The site on this HEPN domain-containing protein posed a mixed chemical problem. Its helices present nonpolar side chains among charged ones, mostly acidic, so a partner has to cover greasy surface without stripping water from charges and leaving them unpaired. The binder was a 63-residue helical minibinder that faced the site with its second and third helices. All structures and binding effects described here were predicted by computation, and none was measured.

Target sequence: MASQRTCDAVIIAGRMSKANEFFDAAGHLGDEMPNAAGDLYVDAGVAASDVICCLRLGVHSNTGNHAEAAALLKRADSGSERHLNTLLNLKNKAAYTHQHLTSAELKRMTRAAQHLVEAARLALASRG

Starting binder: MRLIRALKAEVSRLLKHGGIDPGSDLYRHLEHAQALTEIAIKKGDEETVSIAERFTQMVLAEQ

Predicted starting complex, target first:
Amino acid sequence: MASQRTCDAVIIAGRMSKANEFFDAAGHLGDEMPNAAGDLYVDAGVAASDVICCLRLGVHSNTGNHAEAAALLKRADSGSERHLNTLLNLKNKAAYTHQHLTSAELKRMTRAAQHLVEAARLALASRG
Amino acid sequence: MRLIRALKAEVSRLLKHGGIDPGSDLYRHLEHAQALTEIAIKKGDEETVSIAERFTQMVLAEQ
Repeated sequence: MASQRTCDAVIIAGRMSKANEFFDAAGHLGDEMPNAAGDLYVDAGVAASDVICCLRLGVHSNTGNHAEAAALLKRADSGSERHLNTLLNLKNKAAYTHQHLTSAELKRMTRAAQHLVEAARLALASRG
Repeated sequence: MRLIRALKAEVSRLLKHGGIDPGSDLYRHLEHAQALTEIAIKKGDEETVSIAERFTQMVLAEQ
């Protein structure tokens, strides 16, 4: 219970909205602010993962524990888990090495976040 | 441009004087909103301004 929370329509809609807004903001930070963009891509991916988990499992992760979030997503939609792991791994690498994300790394993050946001939108559209 | 400048000013005020925990997600999002509003003011295009306004309003509502 402490690591997971139940969902209702208000929570799902709020997470979907955050996913979209984080994703759009990250795209406009872009190469000018690559680590900020990457940070927001992670936030977008986590919010999208919450939507997917809510719709498929009725719960979402209630923690900054990324391993728990990825494990829950694997249960909800195993095809999406790798994209969340891409986001988390690249953010951790940048933080750990104190280096800026490269343009190629940021593009990988963009594609992974886009997949998760689109998967969340499709799941929401198919189930409400 | 008046809304984006007002939002940037409020974000800057909160970062300096809001008493917000520097380790919090809110602080991190305010820093990103500060950067994004600066980019939007510099570029001035409708899409960038619109996205910066929406993102910053979302962040400010988290208080």

## Variant 1: S12E

The S12E mutation was expected to enhance affinity, and it became the running best. Neither serine nor glutamate at this position in the binder's first helix made a lasting contact with the target, so the contacts did not explain the gain.

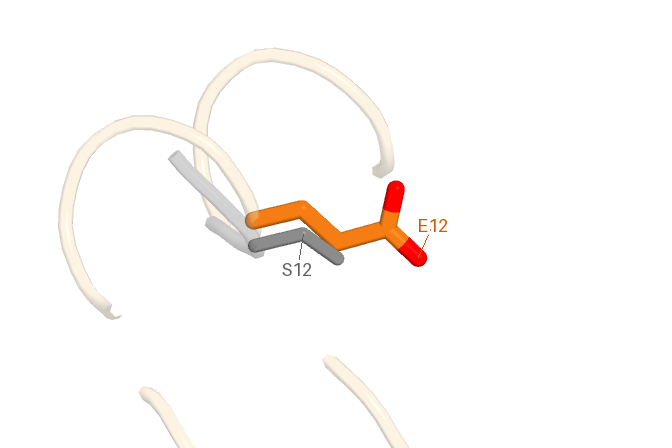
S12E, with the old side chain gray and the new one orange; target residues, blue in other close-ups, are too distant to appear. Here and below, any dashes link polar atoms that lie close in one sampled model; some don't hold up in repeat predictions, and the text doesn't count them.

## Variant 2: F55A

By the model, F55A made the binder far less likely to bind, and it was dropped. Phe55, on the third helix, had rested against the target's Phe22, Ala25 and Leu40. With alanine, the binder could not be placed reliably, which suggested that the ring anchored it on this nonpolar patch.

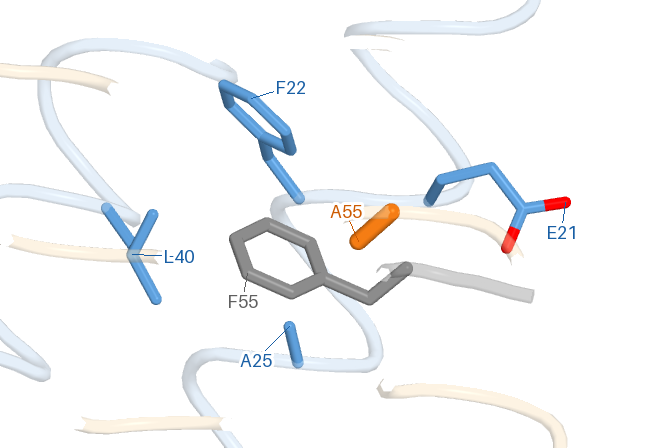
F55A beside target Glu21, Phe22, Ala25 and Leu40.

## Variant 3: R28K

R28K, on the second helix, was expected to reduce affinity and was not kept. Arg28 had formed salt bridges with the target's Asp39 and Asp43, whereas lysine only grazed Asp39. Arginine's broad guanidinium group probably spanned the carboxylates in a way that lysine's single amine could not.

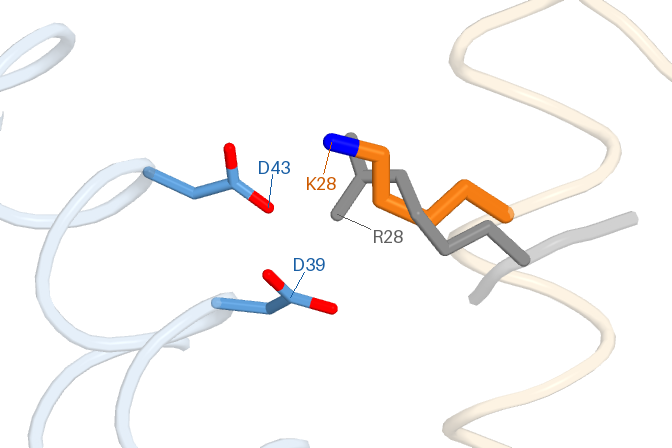
R28K with target Asp39 and Asp43.

## Variant 4: I51Y

A large loss of affinity was predicted for I51Y, and it was discarded. Ile51, on the third helix, had lain against the target's Asp24 and His28. The tyrosine variant had no dependable bound arrangement, perhaps because its ring was too bulky for that space.

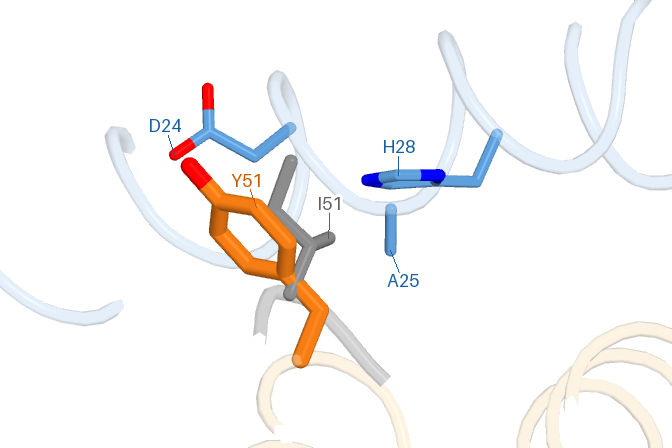
I51Y near target Asp24, Ala25 and His28.

## Variant 5: I51V

I51V was expected to enhance affinity greatly, and it joined S12E in the running best. Valine met the same target residues as isoleucine, Asp24 and His28. Taken with the tyrosine result, this suggested a tight spot where a smaller branched side chain let the helices settle together.

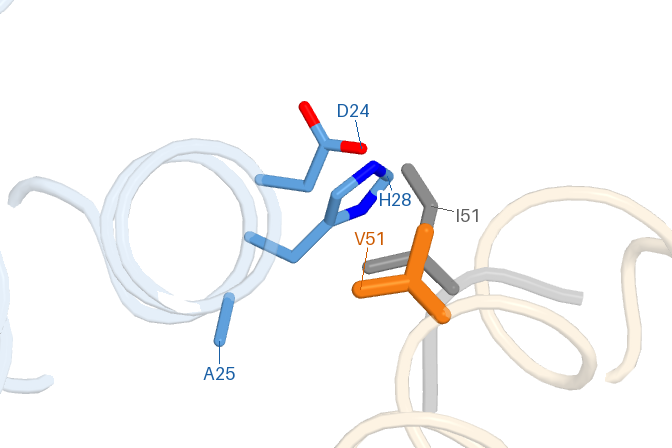
I51V near target Asp24, Ala25 and His28.

## Variant 6: F55S

The F55S variant was far less likely to bind, by the model, so Phe55 stayed. Serine only brushed the target's Glu21 and Ala25, giving up the ring's packing against Phe22, Ala25 and Leu40. Like alanine, it was presumably too small to cover the patch.

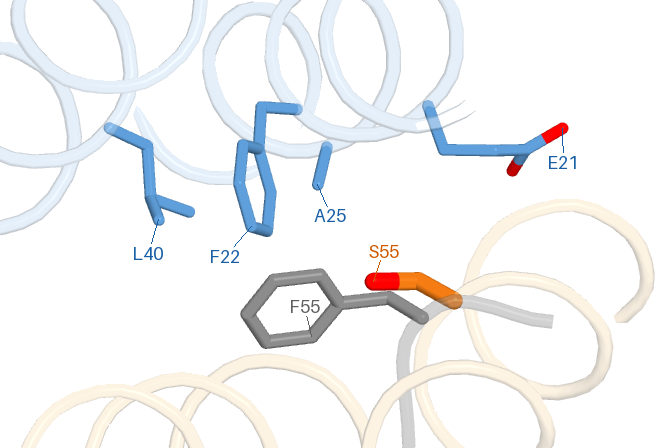
F55S beside target Glu21, Phe22, Ala25 and Leu40.

## Variant 7: M58R

M58R lowered the predicted affinity and was set aside. On the third helix, arginine kept methionine's contacts with the target's Lys18, Glu21 and Phe22, reached Ser17 and formed a salt bridge with Glu21. However, the binder's Arg54 lost its packing against Glu21 and its bridge to Asp24. The new arginine seemed to compete with its neighbour.

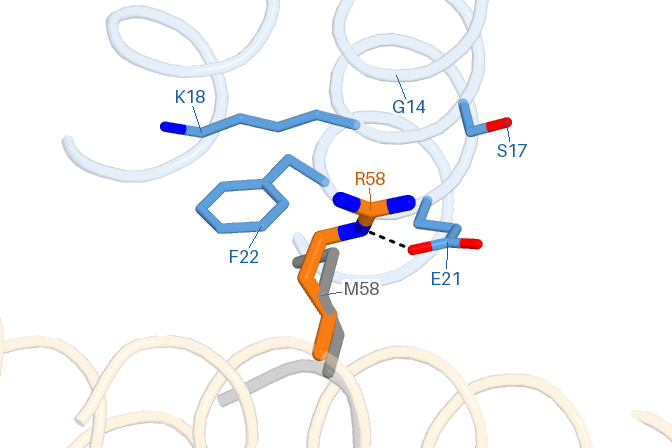
M58R among target Ser17, Lys18, Glu21 and Phe22.

## Variant 8: R28K

Repeated with Val51 present, R28K was expected to reduce affinity sharply, and arginine remained. Lysine touched the target's Asp39 and paired with Asp43, but lacked arginine's bridge to Asp39. It also lay near the target's Lys91, a possible source of repulsion, although Arg28 had done so in the starting design too.

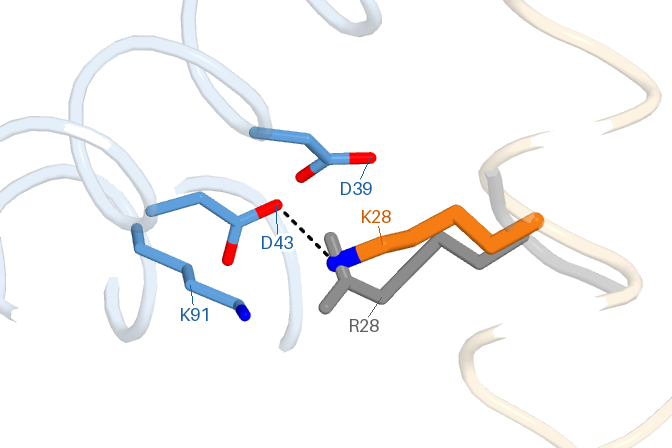
R28K with target Asp39, Asp43 and Lys91.

## Variant 9: K42R

With K42R the design was more likely to bind, by the model, and the mutation was carried forward. Lys42, on the second helix, had no stable partner on the target. Arginine formed a salt bridge with Glu32 in a target loop, probably helped by its longer reach.

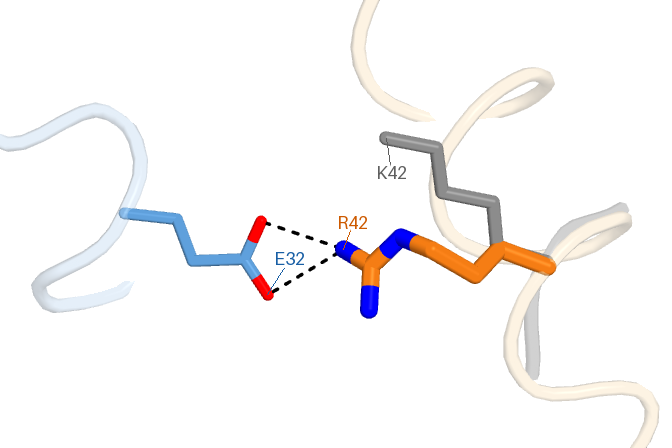
K42R and target Glu32.

## Variant 10: H32Y

H32Y left predicted affinity about the same and was not adopted. His32, on the second helix, had sat against the target's Ala36, Asp39 and Leu40 and hydrogen-bonded to Asp39. Tyrosine, another ring that can donate a hydrogen bond, reproduced those contacts.

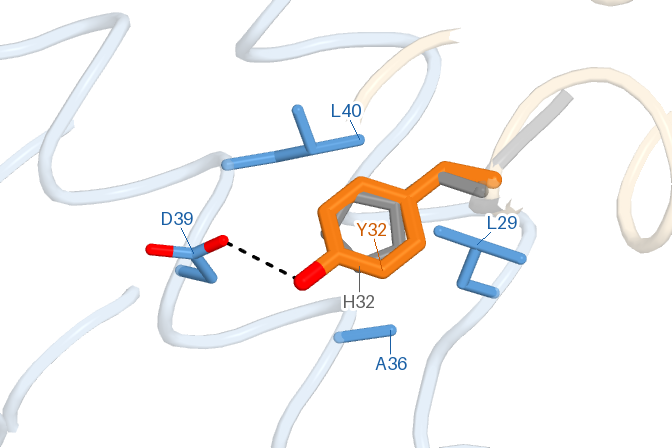
H32Y beside target Leu29, Ala36, Asp39 and Leu40.

## Variant 11: H32L

The H32L mutation was expected to reduce affinity, so histidine stayed. Leucine still met the target's Ala36 and Leu40 but lost Asp39, while the binder's Val51 gained contact with target Ala25. The missing hydrogen bond need not have been the cause, since leucine's branched shape may simply have fitted poorly.

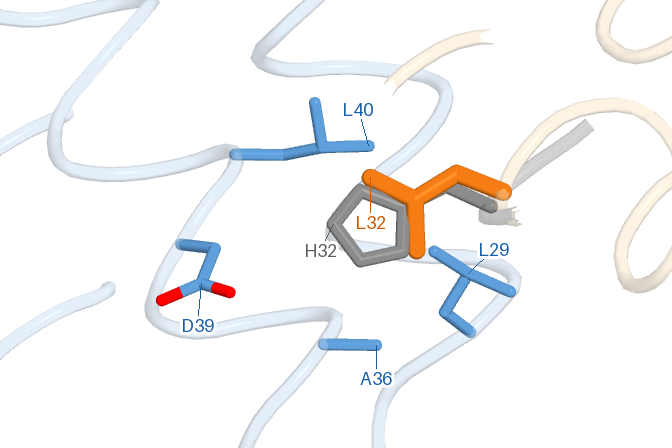
H32L beside target Leu29, Ala36, Asp39 and Leu40.

## Variant 12: E62Y

By the model, E62Y was about as likely to bind as the running best, which stood. Near the binder's C-terminus, Glu62's salt bridge with the target's Lys18 gave way to glancing contacts with Lys18 and Phe22. That ion pair apparently contributed little.

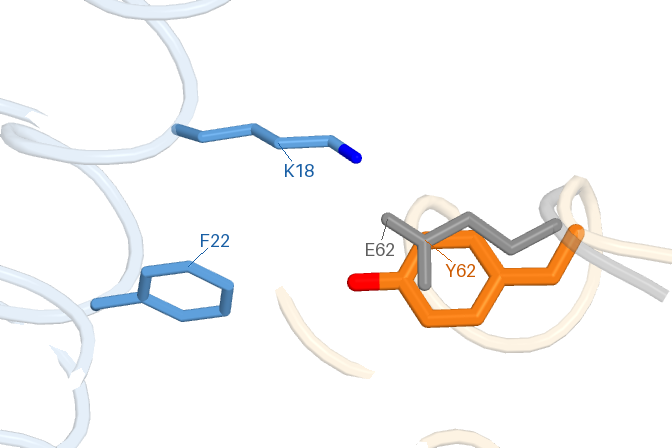
E62Y with target Lys18 and Phe22.

## Variant 13: R28K

In the design now carrying Arg42, R28K again lowered predicted affinity and was rejected. Lysine made only faint contact with the target's Asp39, and the bridges to Asp39 and Asp43 were gone. Positive charge alone appeared insufficient here.

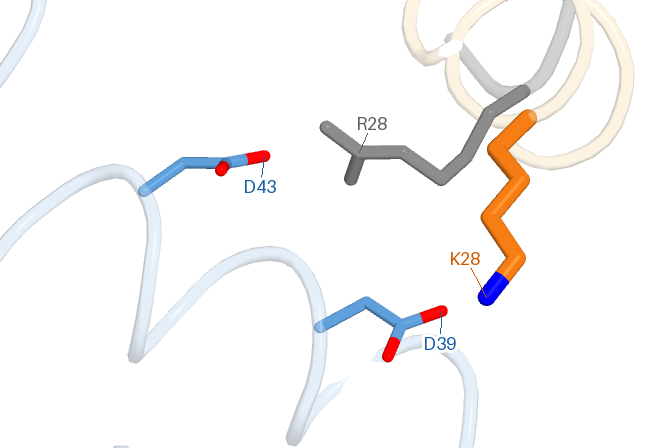
R28K with target Asp39 and Asp43.

## Variant 14: L36R

L36R was expected to reduce affinity greatly and was dropped. Leu36, on the second helix, had nestled against the target's Ala25, His28 and Leu29. Arginine hydrogen-bonded to the backbone of Ala25 and His28 and touched Ala25 and Met33, but left Leu29. The binder's Ala35, Arg42 and Val51 also lost their respective contacts with target Met33, Glu32 and Asp24. A long, charged side chain in this largely nonpolar spot probably disturbed the wider interface.

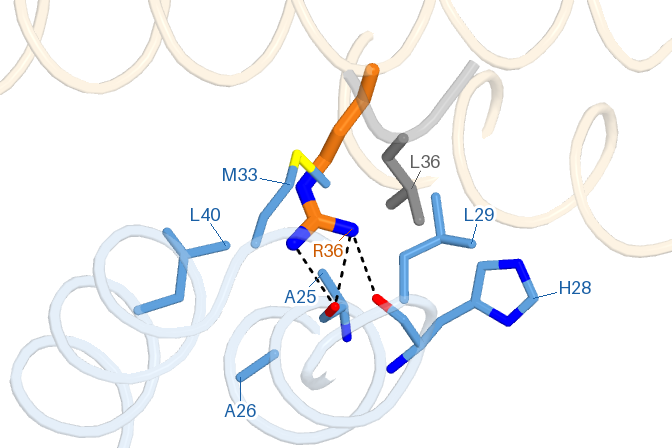
L36R among target Ala25, His28, Leu29 and Met33.

## Variant 15: E47S

Predicted affinity was essentially unchanged by E47S, which was not retained. Glu47, on the third helix, had leaned on the target's His28, which serine scarcely reached. The binder's Val51 gained contact with target Ala25, while its Ala35 lost target Met33. The glutamate seemed dispensable.

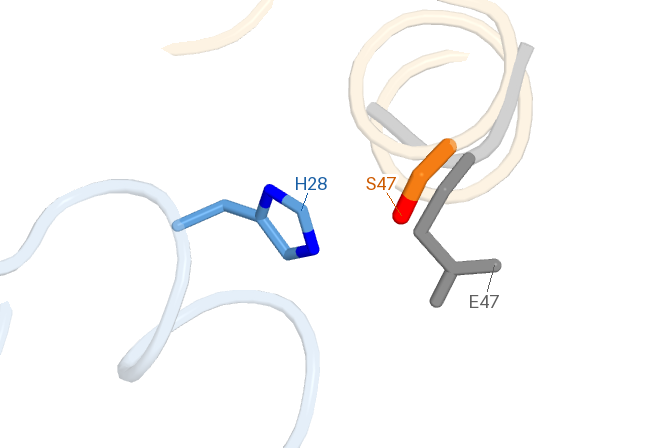
E47S and target His28.

## Variant 16: H32A

H32A was expected to leave affinity much as it was, and the running best held. Alanine touched only the target's Leu40, losing Ala36 and Asp39, and the binder's Arg28 lost its bridge to Asp39. Neither that bridge nor histidine's hydrogen bond therefore seemed essential, so lost bonds to Asp39 could not by themselves explain H32L or R28K.

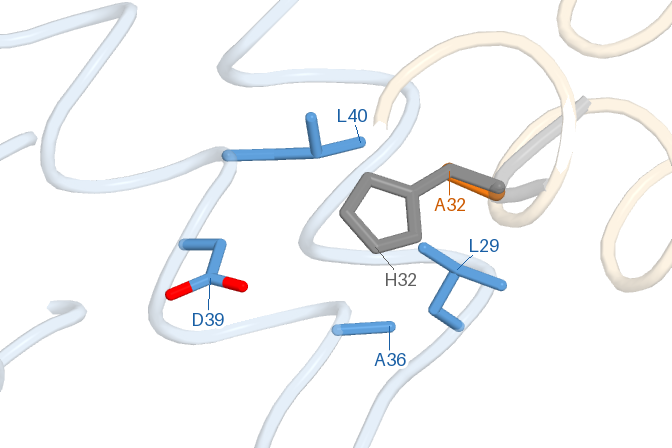
H32A beside target Leu29, Ala36, Asp39 and Leu40.

## Variant 17: I39Y

The model made I39Y far less likely to bind, and it was discarded. Ile39, on the second helix, had contacted the target's Leu29 and Glu32. Tyrosine kept only Glu32, and the binder's Leu36 came away from target His28, as though the ring had wedged the surfaces apart.

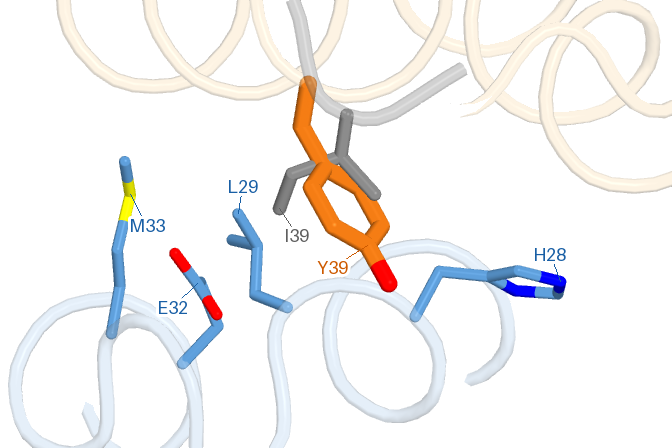
I39Y near target His28, Leu29, Glu32 and Met33.

## Variant 18: R54K

R54K was expected to reduce affinity, so arginine was kept. From the third helix, Arg54 had lain along the target's Glu21 and formed salt bridges with Glu21 and Asp24. Lysine hardly met Glu21, suggesting that this acidic pair also suited a guanidinium group better.

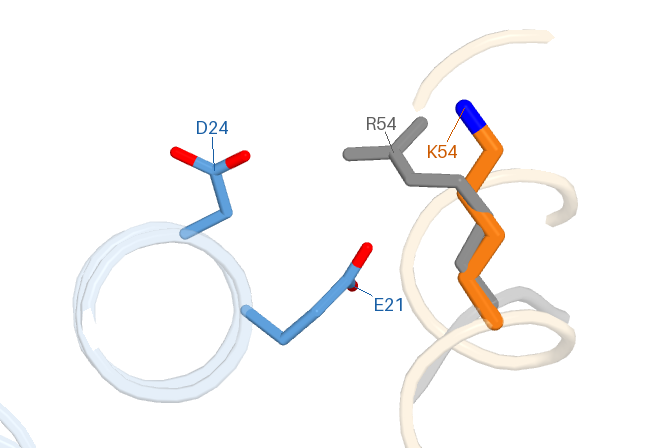
R54K with target Glu21 and Asp24.

## Variant 19: I39V

Predicted affinity fell with I39V, and isoleucine stayed. Valine lost the target's Leu29 and only skimmed His28 and Glu32. Both replacements of Ile39 had given up Leu29, so isoleucine probably had the size and shape needed to reach it.

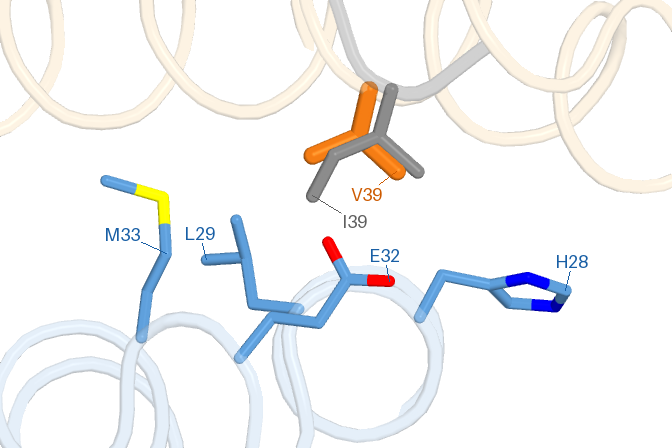
I39V near target His28, Leu29, Glu32 and Met33.

## What the predictions favored

The best design overall was variant 9, which carried S12E, I51V and K42R. By the model, it was far more likely to bind than the starting design, and its interface was predicted with confidence.

Final binder: MRLIRALKAEVERLLKHGGIDPGSDLYRHLEHAQALTEIAIRKGDEETVSVAERFTQMVLAEQ

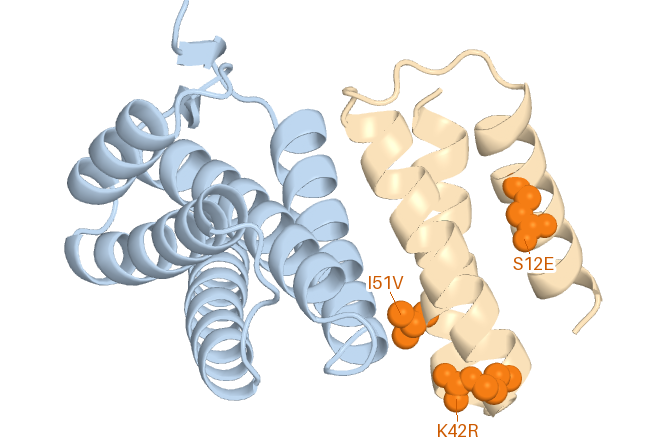
The final complex, with the target pale blue, the binder pale orange and the side chains changed by S12E, I51V and K42R as orange spheres.

The predictions favored a closely fitted nonpolar core on the binder: a large ring at Phe55 over the target's Phe22, Ala25 and Leu40, aliphatic Leu36 and Ile39 against target Leu29, and a compact Val51 against target Asp24 and His28. Around that core, they preferred arginine to lysine at binder positions 28, 42 and 54, which faced target Asp39 and Asp43, Glu32, and Glu21 and Asp24, respectively. Glutamate was favored at binder position 12, for no reason evident at the interface.

Binder positions 47 and 62 tolerated the replacements tried, and position 32 accepted tyrosine or alanine but not leucine. The changes to avoid, by these predictions, were small side chains at 55, tyrosine's bulk at 39 or 51, shortening at 39, and arginine at 36 or 58, where new polar bonds came at the cost of existing contacts.